An antibody Fv against urease accessory protein UreE

The site on UreE, an accessory protein of urease from Pseudomonadota, posed a problem of mixed chemistry. A helix carrying both positive and negative charges ran beside a strand, with hydrophobic side chains among them, so a binder had to cover greasy surface without stranding a charge. No binding was measured; all structures and outcomes here came from computational prediction.

Target sequence, possibly a single domain: MLVLNKIIGNSTDQRVAEQLHDVSHHGVVEHLVLSKDDVLRRRLRMKTDKGTECAIQLSRNELLSNGAVLLLEDKKAIVVQMAKVEYLCLRPTSVAAALEVGYFCGNMHWKVDFEGDILRIMLNGPKERYIERIFHFISDVKIELVYE

Starting Fv: VH: EVQLQQSGPELVQPGASVKISCKTSGYSDDGSIMHWVKQSHGKSLEWIGGIDTEDGDTSYKQSFKDKATLTVDKSSSTAYMELNSLTSEDSAVYYCATFLSAYWGQGTLVTVSA VL: DILLTQSPAILSVSPGERVSFSCRASQSITRTLHWFQQRINGSPRLLIEYISNPRSGIPSRFSGSGSGTDFTLTINSVESEDIADYYCQQLGLFPTTFGSGTKLEIK

Computed backbone of the complex, before any changes:
């Protein structure tokens, strides 16, 4: 378990970016992919994109942001990367299906929004995890998956 | 990224049992179904059964109900399939797969020698 | 159980040719049909989900179509790396089943 308790710099700084580039050629640059909710926390445990377990323990005066560098050594660096917000999009096939699917998503405490007749589920993990939970709606032809 | 790592190849005698493991990494949530699939040499894929990694609930294809036993160890993120009373017809590559067949293990070759 | 019959069993083509793989179901399938690629000594790789939707990272030359009982995987311009076995899978009715497979060979 690697403890990360200080923000060293940001990848938007030219000098830091050059150092990260050098590490990428002679070592490994790892990323901590964080959600909006994660960046508000000062203490959390998670894995990098390379599988390294990390414990983030920042002081109250430090805030995580995209590009924050938490480790910068000669052959290893760890950089914060903000997660892209991805959605699973569903189109209900009827008003009754829309009510049922909407209620189900709410009961699961999924964050959703709506774009016309499309229900958009904010993903926090592989989309298939969500599809497994709603698979019966697909099999019963109550929803259609919408891509794009 | 989700990765499934299976145990290595098995060479066994008829009548024996074998237990194949499938360890999940790159994903920390236990809420998925782990599926097991048989592929005999030069043949298509056959679904054996599935196990809910959260509560251990299982389902099996009827032809495998007396052949395969699925279990899961949540603390190690590892699913298992035990095949009993092996015959030459059980010689195959066995796969684990999860998330609606989107992610597959590398396969485990089981050879039952006479 | 739903039987998925793939034809032909073997396709032998030259690089750059357009090829089509057929998958026929013994009864109607709604939308839950997937296509897989399996290279020699490899695991199945999901190419096309829900009839016509390519997975992220799949080359644009792959496409899927069909409805009811008849489904097609198409490679617009075959490349040497496409040498593999191709399978369809239905997930709509328990138990999930796989097609008989089609082997793609490059001349």
């Amino acid at each position: 378990m690697l403890v990360l308790n200080k923000i060293i710099g940001n990848s938007t700084d030219q000098r830091v970016a050059e150092q990260l580039h050098d590490v990428s050629h002679h070592g490994v640059v790892e990323h901590l992919v964080l959600s909006k909710d994660d960046v508000l926390r000062r203490r959390l445990r998670m894995k990098t994109d390379k599988g390294t377990e990390c414990a983030i323990q920042l002081s109250r005066n430090e805030l995580l942001s995209n590009g924050a560098v938490l480790l910068l050594e000669d052959k290893k660096a760890i950089v914060v990367q903000m997660a892209k917000v991805e959605y699973l999009c569903l189109r209900p096939t009827s008003v009754a299906a829309a009510l049922e699917v909407g209620y189900f998503c709410g009961n699961m405490h999924w964050k959703v929004d709506f774009e016309g007749d499309i229900l958009r589920i904010m993903l926090n993990g592989p989309k298939e995890r969500y599809i497994e939970r709603i698979f019966h709606f697909i099999s019963d032809v109550k929803i259609e998956l919408v891509y794009e | 990224e989700v990765q499934l790592q299976q145990s290595g190849p098995e060479l066994v005698q008829p009548g024996a049992s074998v237990k194949i493991s499938c360890k999940t990494s790159g994903y920390s949530d236990d809420g998925s179904i782990m599926h097991w699939v048989k592929q005999s040499h030069g043949k298509s894929l056959e679904w054996i059964g599935g196990i809910d990694t959260e509560d251990g609930d299982t389902s099996y294809k009827q032809s495998f109900k007396d052949k395969a036993t699925l279990t899961v160890d949540k603390s190690s993120s590892t699913a298992y399939m035990e095949l009993n009373s092996l015959t030459s017809e059980d010689s195959a590559v066995y796969y684990c797969a999860t998330f609606l067949s989107a992610y597959w293990g590398q396969g485990t070759l089981v050879t039952v020698s006479a | 159980d739903i039987l998925l019959t793939q034809s032909p069993a073997i396709l032998s083509v030259s690089p750059g040719e357009r090829v089509s793989f057929s998958c026929r179901a013994s009864q109607s399938i709604t939308r839950t049909l997937h296509w897989f690629q399996q290279r020699i000594n490899g695991s199945p790789r999901l190419l096309i989900e829900y009839i016509s939707n390519p997975r992220s990272g799949i080359p644009s030359r792959f496409s899927g179509s069909g409805s009811g009982t008849d489904f097609t995987l198409t490679i617009n311009s075959v490349e040497s790396e496409d040498i593999a076995d191709y399978y369809c899978q239905q997930l709509g009715l328990f138990p999930t089943t796989f097609g008989s497979g089609t082997k793609l060979e490059i001349k």

H: and L: mark the binder's heavy and light chains, and unprefixed residues belong to the target. Numbering runs sequentially along each chain and follows no antibody scheme. Each trial was compared with the working design, the best up to that point.

Trial 1 combined H:G31E + H:A102N + L:Y50I. H:G31 in CDR-H1 had grazed R133, H:A102 in CDR-H3 had rested on E128, and L:Y50 in CDR-L2 had lain against L145. With these mutations, predicted binding weakened sharply. No reliable pose emerged, and the starting Fv stayed. Isoleucine may have lacked the reach to cover L145, or asparagine may have crowded E128.

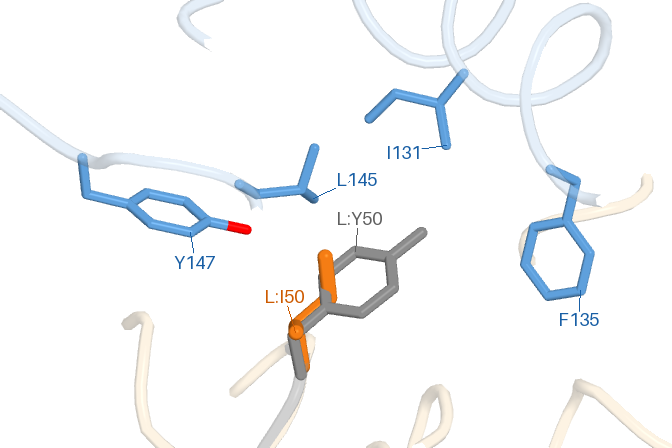
L:Y50I overlaid on the earlier pose near I131, F135, L145 and Y147, with the old side chain gray, the new one orange and the target blue. Here and below, any dashes link polar atoms that lie close in one sampled model; the discussion ignores those that don't recur across predictions.

Trial 2 made H:S28T + H:G31Y + H:F99L. H:S28 had no lasting contact and H:G31 only skimmed R133, while H:F99 in CDR-H3 sat against E128 and R129 and hydrogen-bonded to E132 through its backbone. With these in place, predicted binding rose, and this became the working design. The leucine added P126 but gave up the hydrogen bond, the tyrosine brushed R129, E132 and R133, and the threonine made no steady contact. Broader coverage of the helix may have helped, though no mutation could be credited alone.

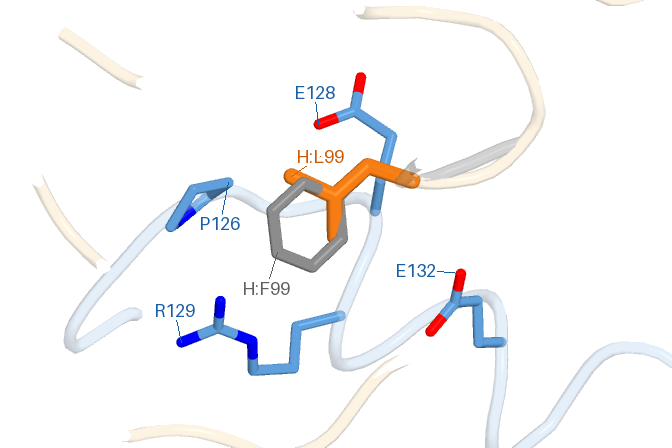
H:F99L beside P126, E128, R129 and E132.

Trial 3 tested H:Y27S + H:L99P + L:N53V. H:Y27 in CDR-H1 had covered G125, P126 and R129, H:L99 had touched P126, E128 and R129, and L:N53 in CDR-L2 had met Y147. The prediction was that the set greatly weakened binding. It could not be placed with confidence and was dropped. Proline restricts the backbone and might have bent CDR-H3, but the other mutations also altered contacting residues.

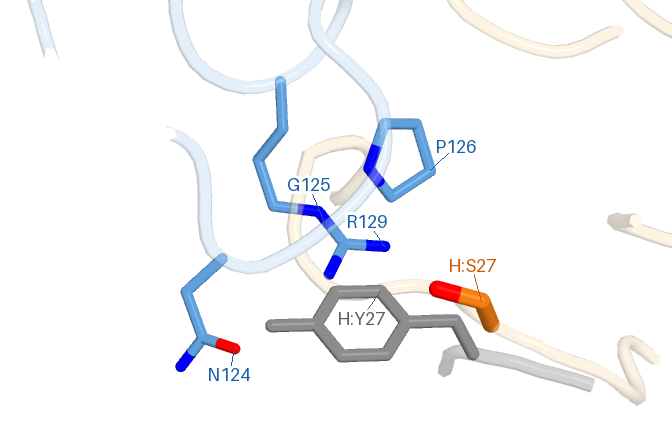
H:Y27S overlaid on the earlier pose near G125, P126 and R129.

Trial 4 introduced H:D29S + H:L100Y + L:T30Y. H:D29 had lightly touched R129, and L:T30 in CDR-L1 had grazed S139 and V141. H:L100 had nestled among E128, I131, E132 and F135. The variant was predicted to lose much of its affinity. It had no dependable pose and was discarded. The enclosed setting of H:L100 suggested too little room for tyrosine, although that mutation was not tested alone.

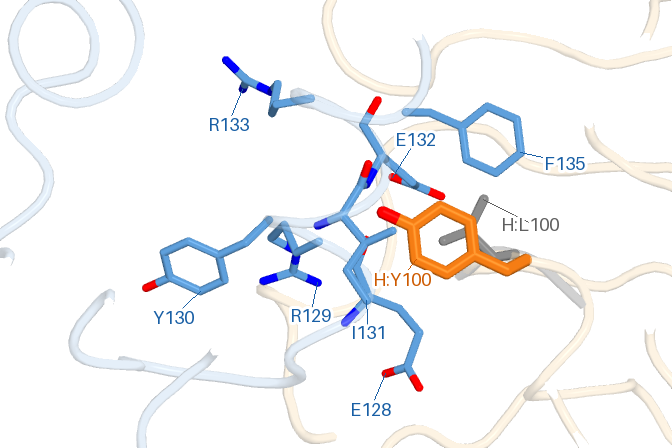
H:L100Y overlaid on the earlier pose among E128, I131, E132 and F135.

Trial 5 brought together H:Y103L + L:N53S + L:R55K. H:Y103 in CDR-H3 had brushed E128, L:N53 had leaned on Y147, and L:R55 in CDR-L2 had formed a salt bridge with E128 close to the like charge of K127. With these mutations, modelled binding weakened severely. The pose became uncertain, and none was kept. Lysine preserved the charge but perhaps not the reach and bonding geometry of arginine, and serine offered Y147 less surface.

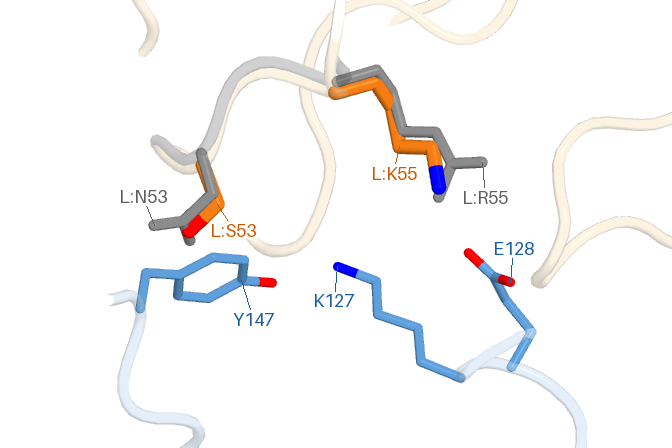
L:R55K and L:N53S overlaid on the earlier pose near K127, E128 and Y147.

Trial 6 made only L:G92R, at a CDR-L3 glycine that had just reached F135 and S139. With it in place, predicted binding fell steeply. No credible complex was found, so the glycine stayed. Here a single mutation was responsible: a long, charged side chain probably fitted poorly beside F135, or the loop needed glycine's backbone freedom.

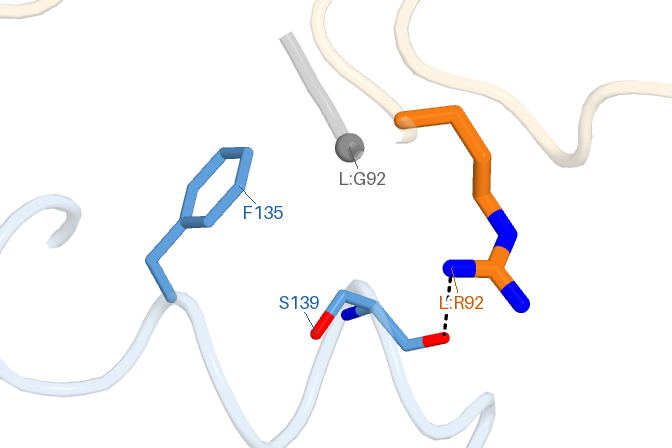
L:G92R beside F135 and S139.

Trial 7 tried H:T28S + H:D52Y + H:L99F. Neither H:T28 nor H:D52 in CDR-H2 had held a steady contact, while H:L99 had lain on P126, E128 and R129. The expectation was that the combination weakened binding, and it was set aside. The phenylalanine regained the backbone hydrogen bond to E132 but lost P126, and the other new residues stayed clear of the target. This hinted that leucine was the better fit, though indirect effects from the other mutations remained possible.

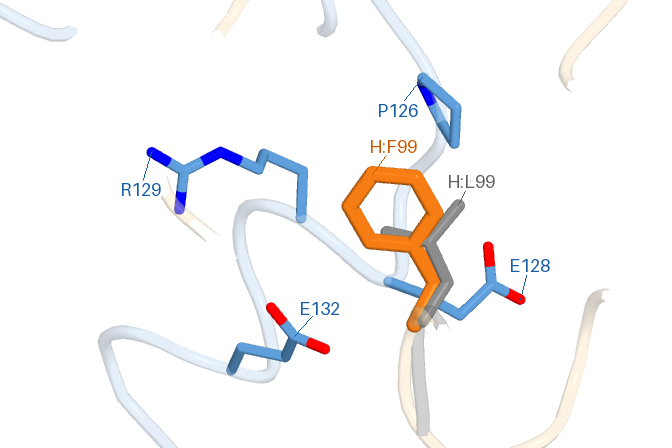
H:L99F beside P126, E128, R129 and E132.

Trial 8 combined H:Y27I + H:L100G + L:L91F. H:Y27 had rested on G125, P126 and R129, H:L100 on E128, I131, E132 and F135, and L:L91 in CDR-L3 had grazed F135. The variant was predicted to lose a great deal of affinity. It gave no trustworthy pose and was not retained. Glycine would have emptied the hydrophobic space beside I131 and F135, a plausible cause, while phenylalanine may have crowded F135.

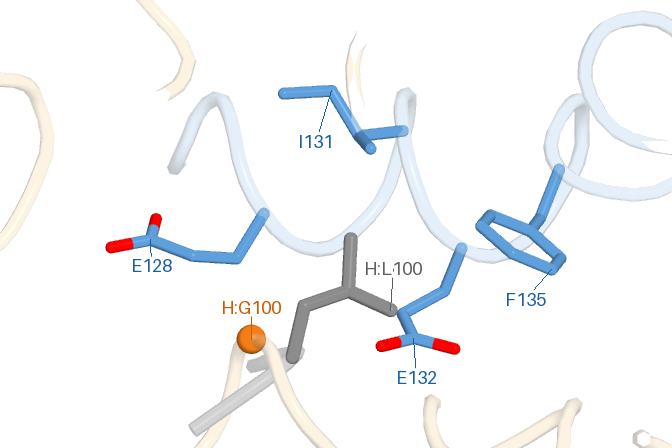
H:L100G among E128, I131, E132 and F135.

Trial 9 changed one CDR-H3 residue, H:S101F, where the serine had made no persistent contact. With this mutation, predicted binding improved, and it joined the working design. The phenylalanine had no steady contact either, so contacts did not explain the gain. It may have braced the loop from within the Fv.

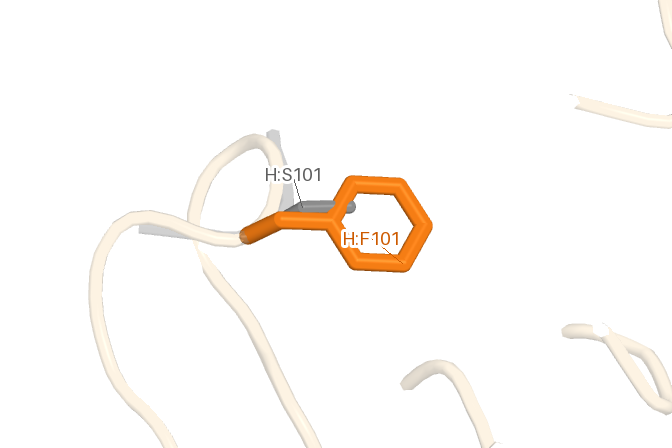
H:S101F, with no target residue near enough to be drawn.

Trial 10 tested H:Y31F + H:L99F + L:Y50N. H:Y31 now lay against R133, H:L99 against P126, E128 and R129, and L:Y50 against L145. With these in place, computed binding fell heavily. No pose was convincing, and the working design stood. Since H:F99 had allowed a pose before, suspicion rested more on the lost hydroxyl of H:Y31 or on putting a small polar residue against L145.

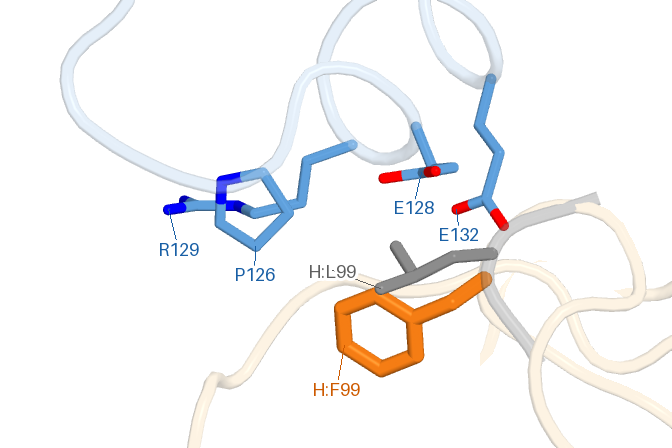
H:L99F near P126, E128, R129 and E132.

Trial 11 made H:S32T + H:L99V + L:R55Y. H:S32 in CDR-H1 had skimmed E132, H:L99 had spanned P126, E128 and R129, and L:R55 had paired with E128. The prediction was that these weakened binding drastically. The variant had no secure placement and was abandoned. Tyrosine could not have kept the salt bridge, and the shorter valine may have fallen short of the helix.

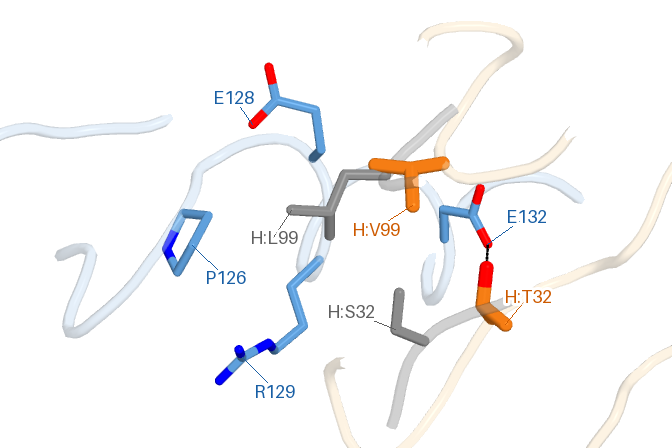
H:L99V and H:S32T near P126, E128, R129 and E132.

Trial 12 introduced H:S32Y + H:L99N + L:N53I, replacing the serine at the edge of E132, the leucine on P126, E128 and R129, and the asparagine against Y147. The variant was expected to lose much affinity. It yielded no reliable complex and was not carried forward. Asparagine, though near leucine in size, may have been too polar for that packing, and tyrosine may have been too bulky beside E132.

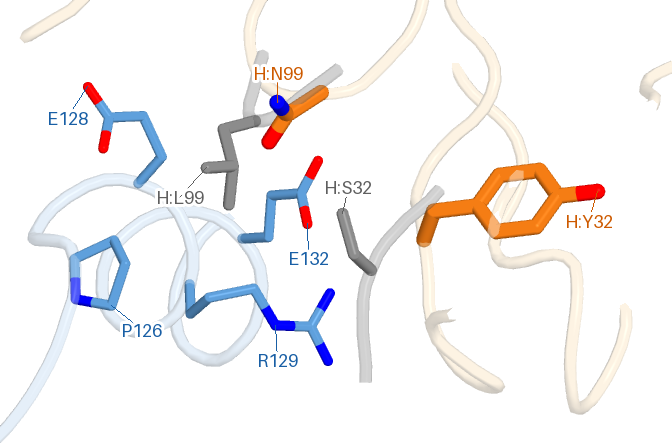
H:L99N and H:S32Y near P126, E128, R129 and E132.

Trial 13 tried H:D29Y + H:S32L + H:L99K. By then H:D29 lay against R129 in a salt bridge, while H:S32 still brushed E132 and H:L99 covered P126, E128 and R129. With these mutations, predicted binding weakened greatly. The pose was again unresolved, and nothing was kept. Removing an acid and adding a lysine near R129 could have turned attraction into repulsion.

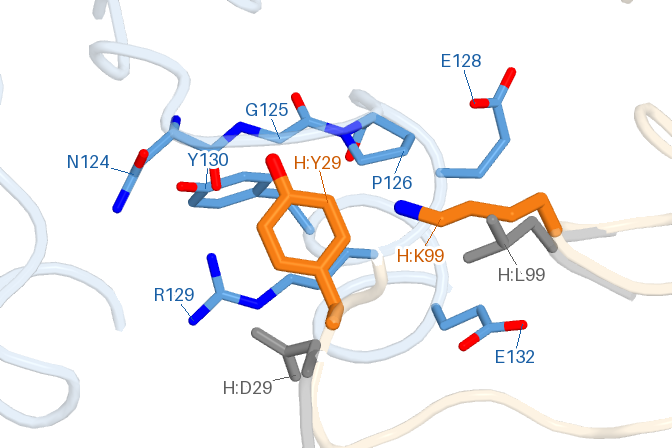
H:L99K and H:D29Y overlaid on the earlier pose near P126, E128, R129 and E132.

Trial 14 made H:Y103V alone, at the tyrosine that had only grazed E128. With it in place, predicted binding stayed about level, and the tyrosine was retained. The valine made no steady contact. H:I33 gained a backbone hydrogen bond to E132, while H:L100 lost its hold on F135 and H:A102 on E128, changes that may have offset one another.

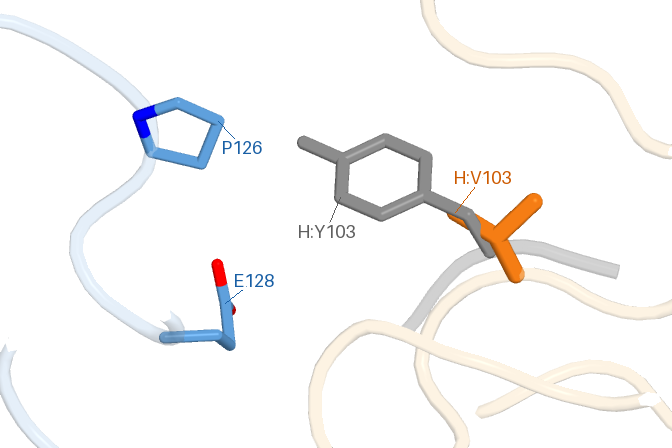
H:Y103V near P126 and E128.

Trial 15 tested H:Y27F, removing the hydroxyl from a ring that had rested on P126 and R129. The expectation was that this left binding roughly unchanged, and it was not adopted. The phenylalanine kept P126 but no longer lay against R129, suggesting that this contact and the hydroxyl contributed little.

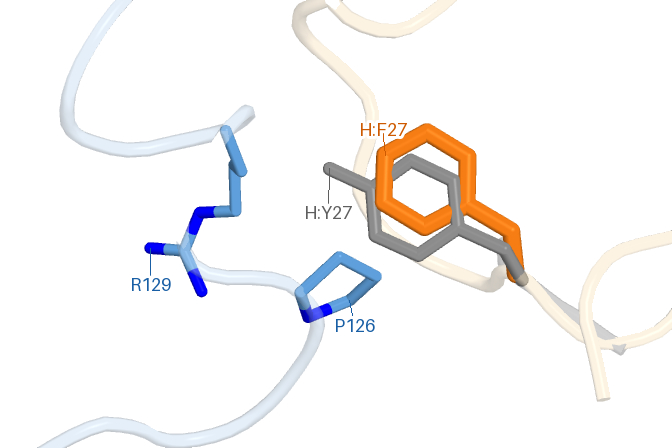
H:Y27F beside P126 and R129.

Trial 16 combined H:D55S + L:T30Y + L:P95H. L:T30 had sat against V141, whereas H:D55 in CDR-H2 and L:P95 in CDR-L3 had no lasting contacts. The variant was predicted to gain affinity and became the working design. L:Y30 reached across I138 and V141 and hydrogen-bonded to the backbone of I143, while the other new residues stayed off the target. Elsewhere, H:Y27 gained a hydrogen bond to R129, H:S32 gained one to E132, and L:L93 settled against E132. The tyrosine seemed the likeliest contributor, its ring suiting the hydrophobic patch and its hydroxyl the strand, but it was not isolated. Its success here also suggested that the other mutations had caused the loss in trial 4.

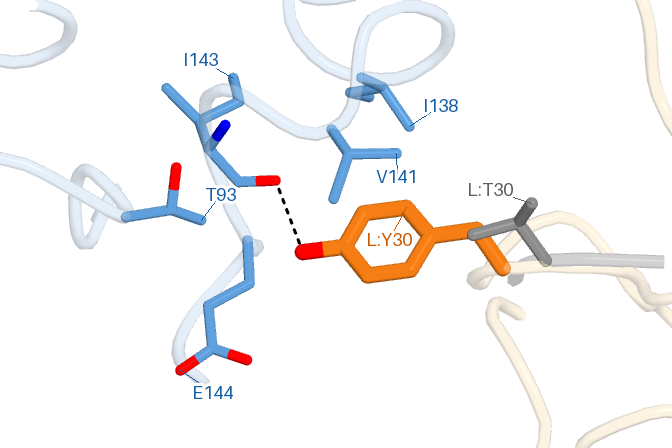
L:T30Y beside I138, V141, I143 and E144.

Trial 17 made H:Y27N, at the tyrosine lying on P126 and R129 and hydrogen-bonded to the latter. With this mutation, predicted binding held about steady, and the working design stayed. The asparagine lost the packing but had a backbone hydrogen bond to R129. The ring was apparently dispensable, so the losses in trials 3 and 8 more probably arose at other positions.

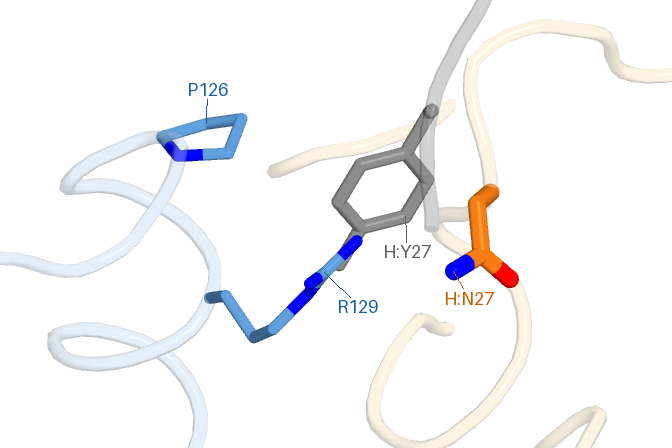
H:Y27N beside P126 and R129.

The best design overall came from trial 16 and carried H:S28T + H:G31Y + H:D55S + H:F99L + H:S101F + L:T30Y + L:P95H. Its modelled interface was confident, and its predicted binding far exceeded that of the starting Fv.

Final Fv: VH: EVQLQQSGPELVQPGASVKISCKTSGYTDDYSIMHWVKQSHGKSLEWIGGIDTESGDTSYKQSFKDKATLTVDKSSSTAYMELNSLTSEDSAVYYCATLLFAYWGQGTLVTVSA VL: DILLTQSPAILSVSPGERVSFSCRASQSIYRTLHWFQQRINGSPRLLIEYISNPRSGIPSRFSGSGSGTDFTLTINSVESEDIADYYCQQLGLFHTTFGSGTKLEIK

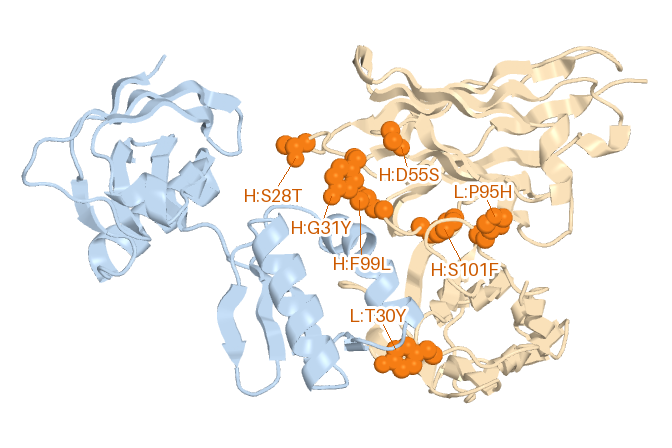
The final complex, with the target pale blue, the binder pale orange and side chains that differ from the start as orange spheres.

For this target, the predictions favored hydrophobic packing bordered by matched charges. H:L99 and H:L100 covered the helix from P126 to F135, with L:T32, L:L91 and L:L93 also meeting F135. Tyrosines served at L:Y30 on I138 and V141, L:Y50 on I131 and L145, and H:Y31 on R133. Acids answered bases, H:D30 with R129 and the framework residue L:E49 with K127, while L:R55 paired with E128 and L:R31 with E144. Small polar residues sat at H:S32 against E132 and L:N53 against Y147. H:F101 helped without steady target contact, and H:Y27 and H:Y103 tolerated some substitution.

The clearest thing to avoid was arginine in place of L:G92. The predictions also disfavored resizing H:L100, putting polar, beta-branched or proline residues at H:L99, enlarging H:S32, and replacing H:D29, L:Y50, L:N53 or L:R55, though each of those warnings rested on mutations made in combination.